Nanobody design against an Mrr-like domain protein

The target was the restriction system protein Mrr-like N-terminal domain-containing protein from Candidatus Muproteobacteria.

Target sequence: MNERRFVKQYAKSLSGGPKKFVAILAYLAKGDTSKEVSLNEIEQLWNRTSSKALLGMKFNRFFPTTAKEHGWVNSRKRGLYSLDRSWKDIFSND

Starting nanobody, numbered sequentially along the chain: QVQLQESGGGLVQAGGSLRLSCAASGRTSSIKAMGWFRQAPGKEREFVATVGWSSGSTVYADFVKGRFTLSRDNAKNMVYLQMNSLKPEDTAVYYCGASKIELFGDPIFFIDYWGQGTQVTVSS

Modelled complex:
Amino acid sequence: MNERRFVKQYAKSLSGGPKKFVAILAYLAKGDTSKEVSLNEIEQLWNRTSSKALLGMKFNRFFPTTAKEHGWVNSRKRGLYSLDRSWKDIFSND
Amino acid sequence: QVQLQESGGGLVQAGGSLRLSCAASGRTSSIKAMGWFRQAPGKEREFVATVGWSSGSTVYADFVKGRFTLSRDNAKNMVYLQMNSLKPEDTAVYYCGASKIELFGDPIFFIDYWGQGTQVTVSS
């Protein structure tokens, strides 16, 4: 599945940027909780898919912070993010 | 929690047909999608077909090209894969998968529960 189709089907309907951030990380990590993904790579995918028909908002530097506070993602090194085992919880509250 | 049991695999000649079945048991109310995936020797497991519970939509991998039909028994938490016009390239272990979220195709990483797999072998 390409990134635009993934965003349209799984990220567009999520309530808020932090959940959308987690979905993009999941796509790039292929759901692997041991994989670290750079913030730059996440932001680049975000920017390619930020149109109203897709994500519908610009990337915000506080989205990764909020996602981490919810426990959906981890960051052990500056600018690198990985999925927490709980990451699929972003889908259960919408 | 949720157990998936496949049946219907076997050996068939090229051009033949098989029907795979998958039964879900346990906490089946949490299931939002089910589908079929396959893994050939030395390859990664790949999406074949999924059906979502809310949408009722089926999605097929491009290589299916109308040869396979996925159906669901609404009353029994069962899905079936009718496989027609089988080719040697379809030889693989076929897995049933179930998800707690609605699926729209191939992100295999959304699958929460797997069956044990059933072997399909297509001889030339």

All structures here were predicted, and each binding outcome was computed from them rather than measured.

Candidate 1. What Glu102→His did, basically, was leave predicted binding as it was in the starting design. This residue, in the binder's CDR3 loop, only grazed target Tyr10 as either glutamate or histidine. Its negative charge apparently contributed little, and the change was not kept.

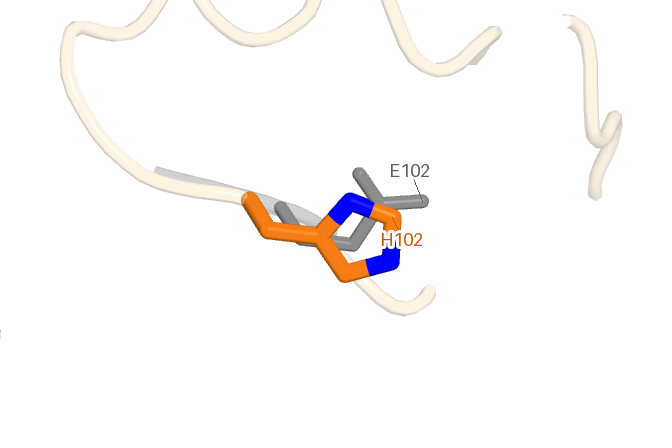
Binder change Glu102→His, with the old side chain gray and the new one orange; target residues, blue in the close-ups, are too distant to be drawn here. Each close-up shows one of several predicted models, with close polar atoms joined by dashes; some don't hold up in repeat predictions, and the text doesn't count them.

Candidate 2. The Phe110→Gln mutant was predicted to bind far less avidly than the starting design. In CDR3, Phe110 had rested against target Phe6, Tyr10, Trp87 and Phe91 and formed a backbone hydrogen bond to target Lys88. With glutamine, the binder could not be placed reliably. A polar amide was probably a poor match for this aromatic patch on the target's helices, and it was dropped.

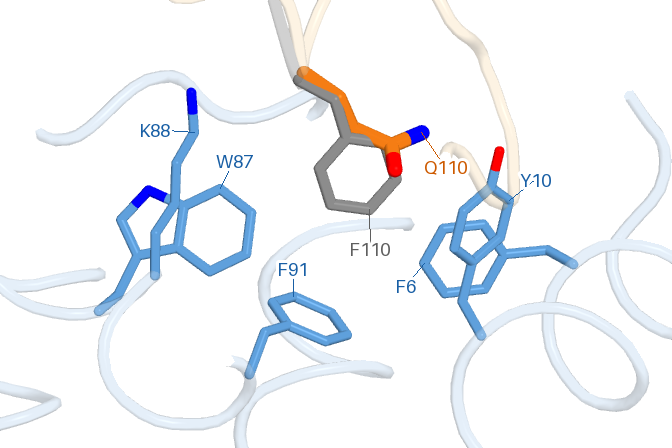
Phe110→Gln, overlaid on the earlier pose, with target Phe6, Tyr10, Trp87, Lys88 and Phe91.

Candidate 3. In the Ile101→Phe variant, predicted recognition of the target was poorer than in the starting design. The CDR3 isoleucine had leaned on target Phe91, whereas the variant gave no dependable arrangement from which to read contacts. The larger, rigid ring may have fitted less well than a branched aliphatic chain. Ile101 stayed.

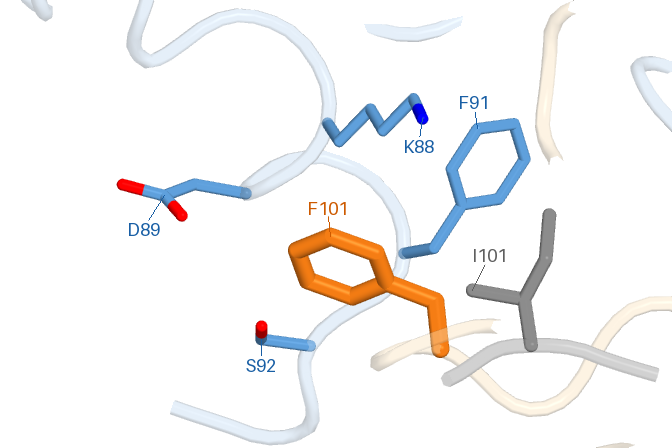
Ile101→Phe beside target Lys88, Asp89, Phe91 and Ser92.

Candidate 4. Adding Leu103→Asp to the binder was expected to make binding much weaker than in the starting design. Leu103, in CDR3, had only brushed target Tyr10, yet aspartate left the modelled complex uncertain. So light a contact did not explain the loss; perhaps the charge disturbed the loop's shape. The change was discarded.

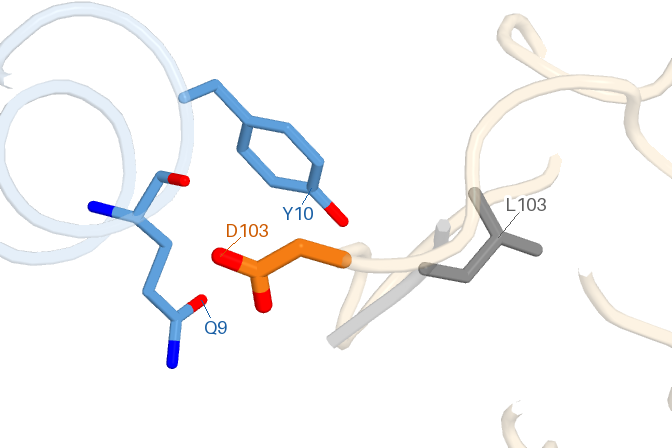
Leu103→Asp, overlaid on the earlier pose, with target Gln9 and Tyr10.

Candidate 5. As I read the prediction, Pro107→Asp was a loss for binding against the starting design. The CDR3 proline had touched target Met1, Phe6 and Tyr10. Aspartate kept Met1 and Tyr10, adding a hydrogen bond to the latter, but lost Phe6. Elsewhere, binder Ile101 reached target Tyr10 and binder Phe104 gained a backbone hydrogen bond to target Arg5, while binder Phe109 lost target Ala26 and Trp87. The new contacts apparently did not repay the lost nonpolar packing, and proline stayed.

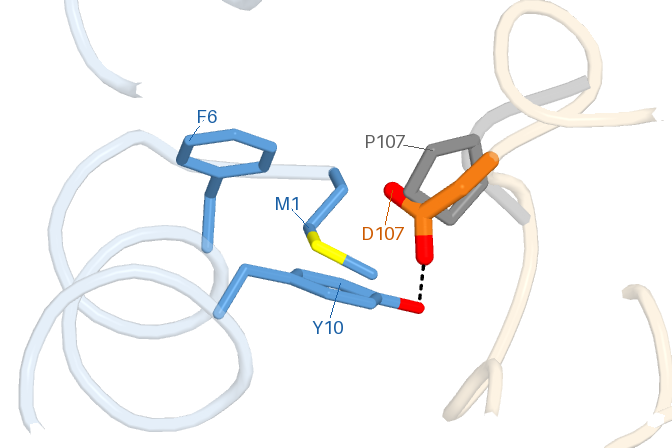
Pro107→Asp beside target Met1, Phe6 and Tyr10.

Candidate 6. What Phe110→Leu did, basically, was boost predicted binding over the starting design. Leucine retained contact with target Tyr10 and Trp87 and the backbone hydrogen bond to target Lys88, but gave up target Phe6 and Phe91. The contacts alone did not explain the gain, though a smaller side chain that was still hydrophobic may have settled more easily among the rings. This became the best design so far.

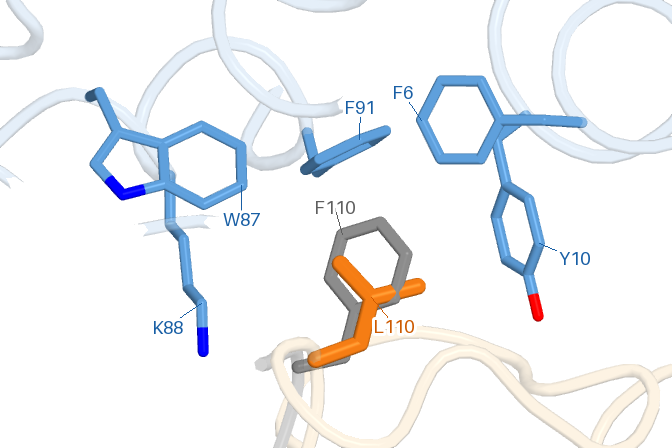
Phe110→Leu with target Phe6, Tyr10, Trp87, Lys88 and Phe91.

Candidate 7. The Ile101→Trp mutant was predicted to bind far less avidly than the best design so far. In that design, Ile101 lay against target Tyr10 and Phe91; tryptophan instead met target Lys88, Phe91 and Ser92. Binder Leu110 picked up target Phe91, but binder Phe104 lost its packing against target Tyr10. Together with the phenylalanine result, this suggested that bulky rings at 101 displaced the loop. Isoleucine was retained.

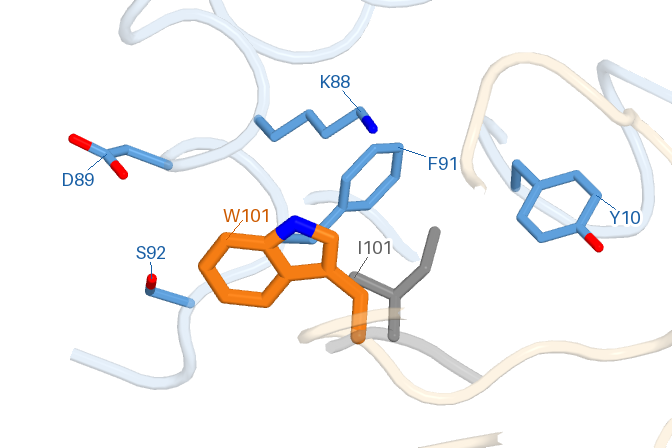
Ile101→Trp with target Tyr10, Lys88, Asp89, Phe91 and Ser92.

Candidate 8. In the Phe109→Trp variant, modelled recognition of the target was improved over the best design so far. At this CDR3 position, both residues nestled among target Phe6, Ala26, Tyr27, Lys30, Gly31 and Trp87. The backbone hydrogen bond to target Lys88 disappeared, while binder Ile101 gained contact with that lysine. The broader indole probably filled the same largely nonpolar site more completely. Trp109 was carried forward with Leu110.

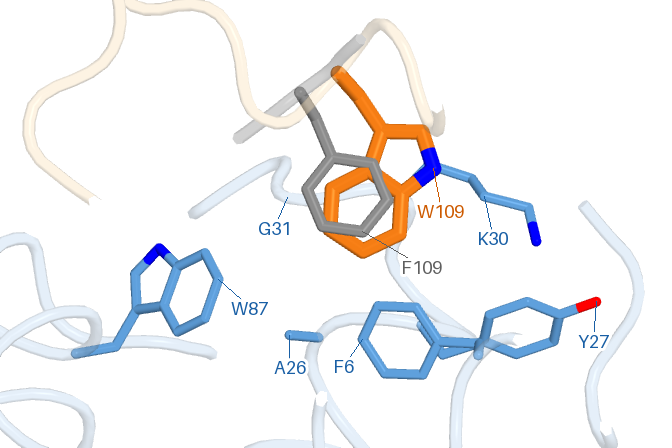
Phe109→Trp among target Phe6, Ala26, Tyr27, Lys30, Gly31 and Trp87.

Candidate 9. Adding Leu103→Ile to the best design so far was expected to make binding tighter. Both side chains merely skimmed target Tyr10, so the contacts offered no explanation. Unlike aspartate, isoleucine preserved the position's hydrophobic character, and its branching close to the backbone may have steadied CDR3. Ile103 joined Trp109 and Leu110 in the best design so far.

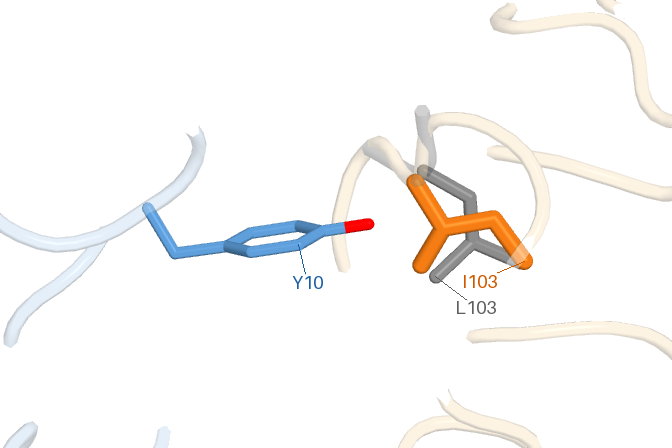
Leu103→Ile near target Tyr10.

Candidate 10. The way I saw it, Pro107→Lys was a large predicted loss against the best design so far. Of proline's target partners, Met1, Phe6 and Tyr10, lysine kept only Met1. Binder Asp106 lost its contact with target Met1 and its backbone hydrogen bond to target Tyr10, and binder Ile101 parted from target Lys88. Since either charge had fared worse here, proline's compact ring and constrained backbone probably mattered. Proline was kept.

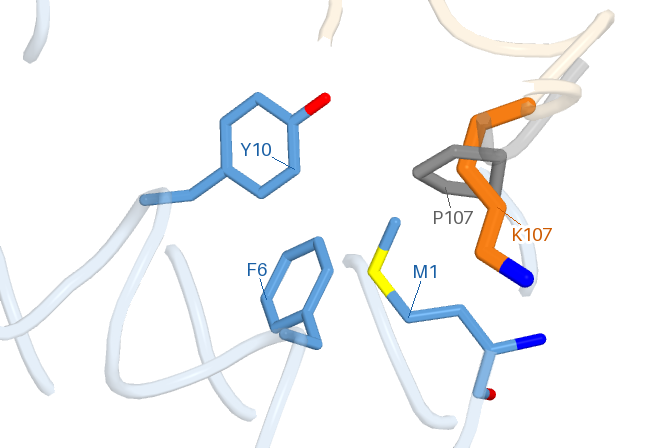
Pro107→Lys beside target Met1, Phe6 and Tyr10.

Candidate 11. Asp106→Glu basically left computed binding where it stood in the best design so far. Like aspartate, glutamate at this CDR3 position touched target Met1 and made a backbone hydrogen bond to target Tyr10. An extra methylene with the same charge seemed to be tolerated without adding anything, and Asp106 remained.

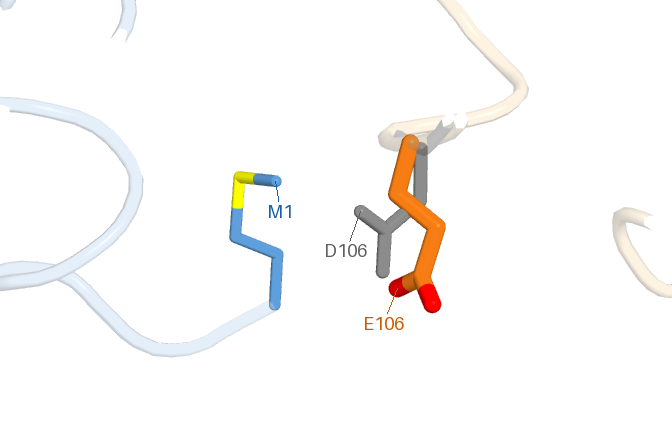
Asp106→Glu near target Met1.

Candidate 12. The Trp109→Asp mutant was expected to bind much less avidly than the best design so far. Tryptophan had occupied the site lined by target Phe6, Ala26, Tyr27, Lys30, Gly31 and Trp87; with aspartate, no trustworthy binding geometry emerged. A short carboxylate would leave much of that space empty and be costly to remove from water. The change was rejected.

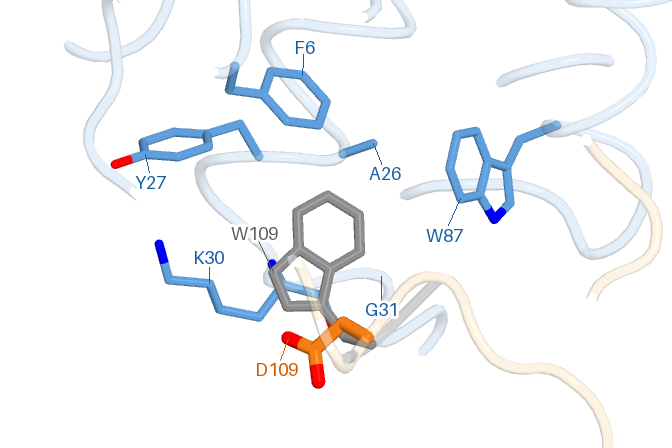
Trp109→Asp, overlaid on the earlier pose, with target Phe6, Ala26, Tyr27, Lys30, Gly31 and Trp87.

Candidate 13. In the Val59→Pro variant, predicted recognition was about equal to that of the best design so far. Position 59 lay in the binder's CDR2, and neither residue there made lasting contact with the target. That probably explained why even proline's backbone restriction had little effect. Valine stayed.

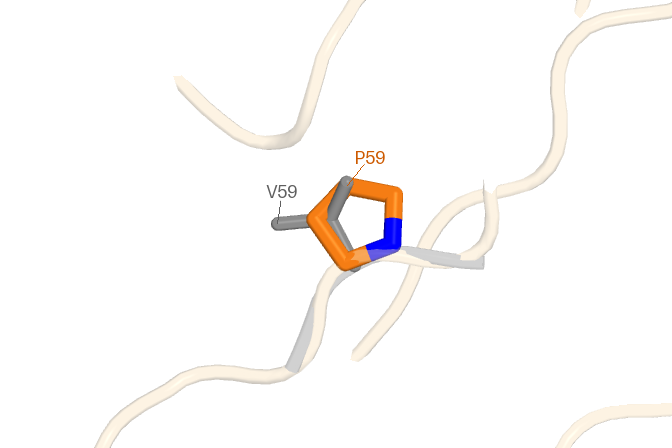
Val59→Pro, with no target residue near enough to be drawn.

Candidate 14. Adding Phe104→Asn to the best design so far was predicted to make binding far weaker. The CDR3 phenylalanine had lain against target Gln9 and Tyr10, with a backbone hydrogen bond to Tyr10. Asparagine held only the Gln9 contact, although binder Ile101 now reached target Tyr10. The small amide probably could not replace the ring's broad face against this helix, and it was not kept.

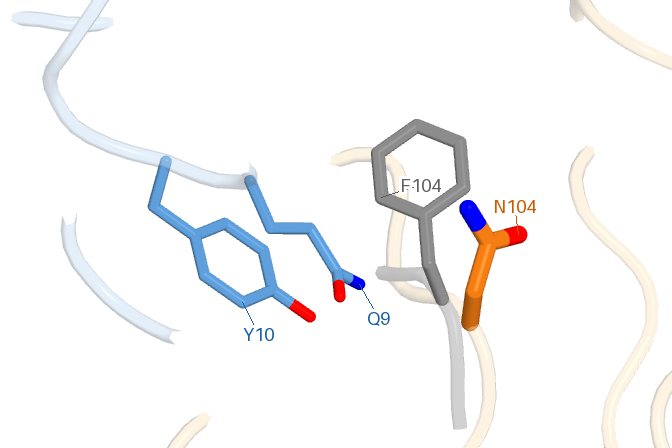
Phe104→Asn beside target Gln9 and Tyr10.

Candidate 15. By my reading, Ser99→Tyr was a large loss for modelled binding relative to the best design so far. The serine, early in CDR3, had been in marginal contact with target Lys88, and tyrosine found no consistent partner. Binder Ile103 settled against target Tyr10, but binder Ile101 lost target Lys88 and binder Phe104 lost its packing with target Gln9 and Tyr10. The added bulk may have reshaped the loop from its base. Serine was retained.

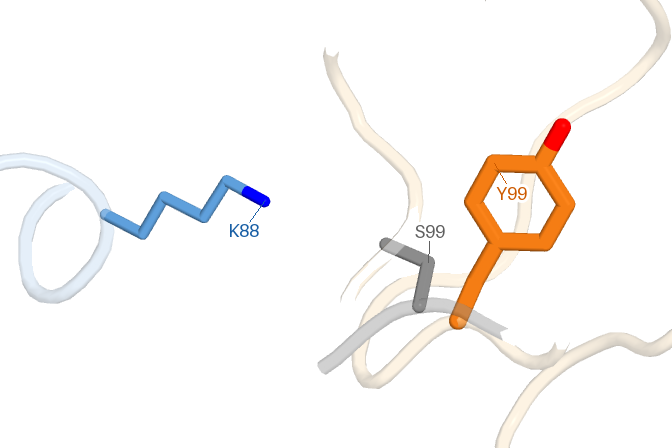
Ser99→Tyr near target Lys88.

Candidate 16. What Phe104→Tyr did, basically, was leave predicted binding level with the best design so far. Tyrosine preserved the packing against target Gln9 and Tyr10 and the backbone hydrogen bond to Tyr10. The shared ring appeared to do the work, with no evident benefit from the hydroxyl, and Phe104 stayed.

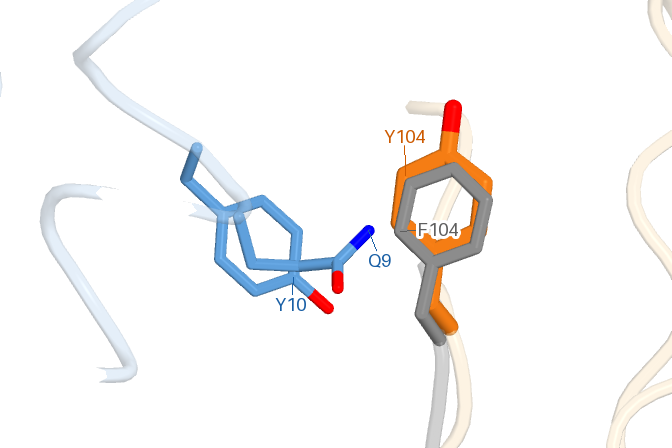
Phe104→Tyr beside target Gln9 and Tyr10.

Candidate 17. The Phe104→Ile mutant was computed to bind far less avidly than the best design so far. The backbone hydrogen bond to target Tyr10 survived, but the packing against target Gln9 and Tyr10 did not. Alongside the asparagine and tyrosine results, this suggested that hydrophobicity was insufficient without the reach and flat face of an aromatic ring. The change was dropped.

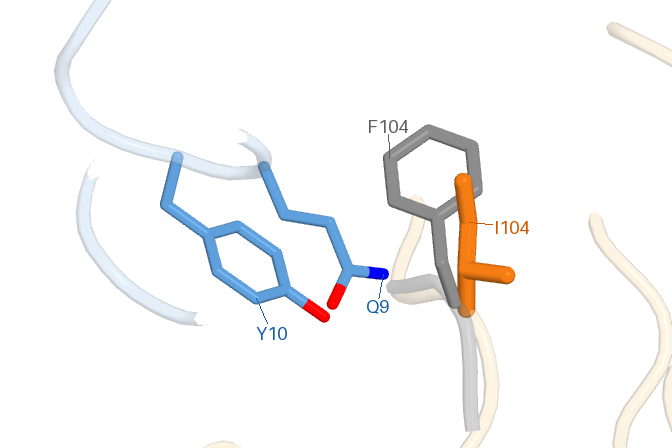
Phe104→Ile beside target Gln9 and Tyr10.

Candidate 18. In the Trp109→Tyr variant, predicted recognition was much poorer than in the best design so far. Tyrosine kept target Lys30, Gly31 and Trp87 and restored the backbone hydrogen bond to target Lys88, but lost target Phe6, Ala26 and Tyr27. Binder Ile101 also lost target Lys88. Because phenylalanine had reached the whole site, smaller size alone seemed an unlikely cause; the hydroxyl may have been unwelcome in its nonpolar part. Trp109 stayed.

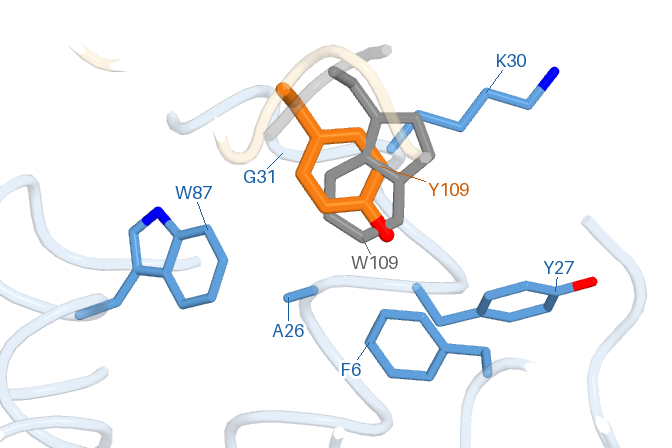
Trp109→Tyr with target Phe6, Ala26, Tyr27, Lys30, Gly31 and Trp87.

The best design overall was candidate 9, which carried Leu103→Ile, Phe109→Trp and Phe110→Leu. It was predicted to bind far better than the starting nanobody, and its interface was modelled with confidence.

Final sequence: QVQLQESGGGLVQAGGSLRLSCAASGRTSSIKAMGWFRQAPGKEREFVATVGWSSGSTVYADFVKGRFTLSRDNAKNMVYLQMNSLKPEDTAVYYCGASKIEIFGDPIWLIDYWGQGTQVTVSS

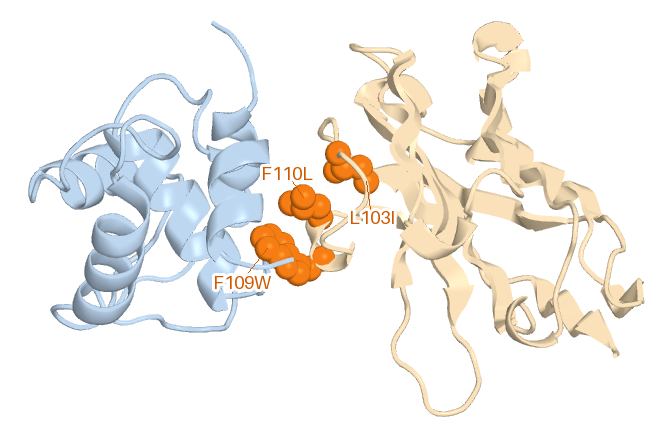
The whole final complex, with the target pale blue, the binder pale orange and the side chains that differ from the start as orange spheres.

The predictions favored a binder whose CDR3 laid closely fitting hydrophobic side chains over target Phe6, Tyr10, Trp87 and Phe91. At binder position 109 they preferred tryptophan to phenylalanine, in the site formed by target Phe6, Ala26, Tyr27, Lys30, Gly31 and Trp87. Binder position 104 called for phenylalanine or tyrosine against target Gln9 and Tyr10. Aliphatic residues did best at the other main binder positions: Ile101 against target Lys88 and Phe91, Pro107 against target Met1, Phe6 and Tyr10, and Leu110 against target Tyr10.

Around that core, the models favored isoleucine at binder position 103 and serine over tyrosine at 99, possibly through their effects on loop shape. Either acidic residue served at 106, and the changes tried at 59 and 102 made little difference. Binder Asp112 formed a salt bridge with target Lys88 in both the starting and final models, but its importance was never tested.

For predicted binding, the things to avoid in the binder were aspartate at 103, 107 or 109, lysine at 107, asparagine or isoleucine at 104, tyrosine at 109, glutamine at 110, and bulky rings at 99 or 101. Where an added hydrogen bond came with lost packing, as at 107 and 109, the predictions favored keeping the packing.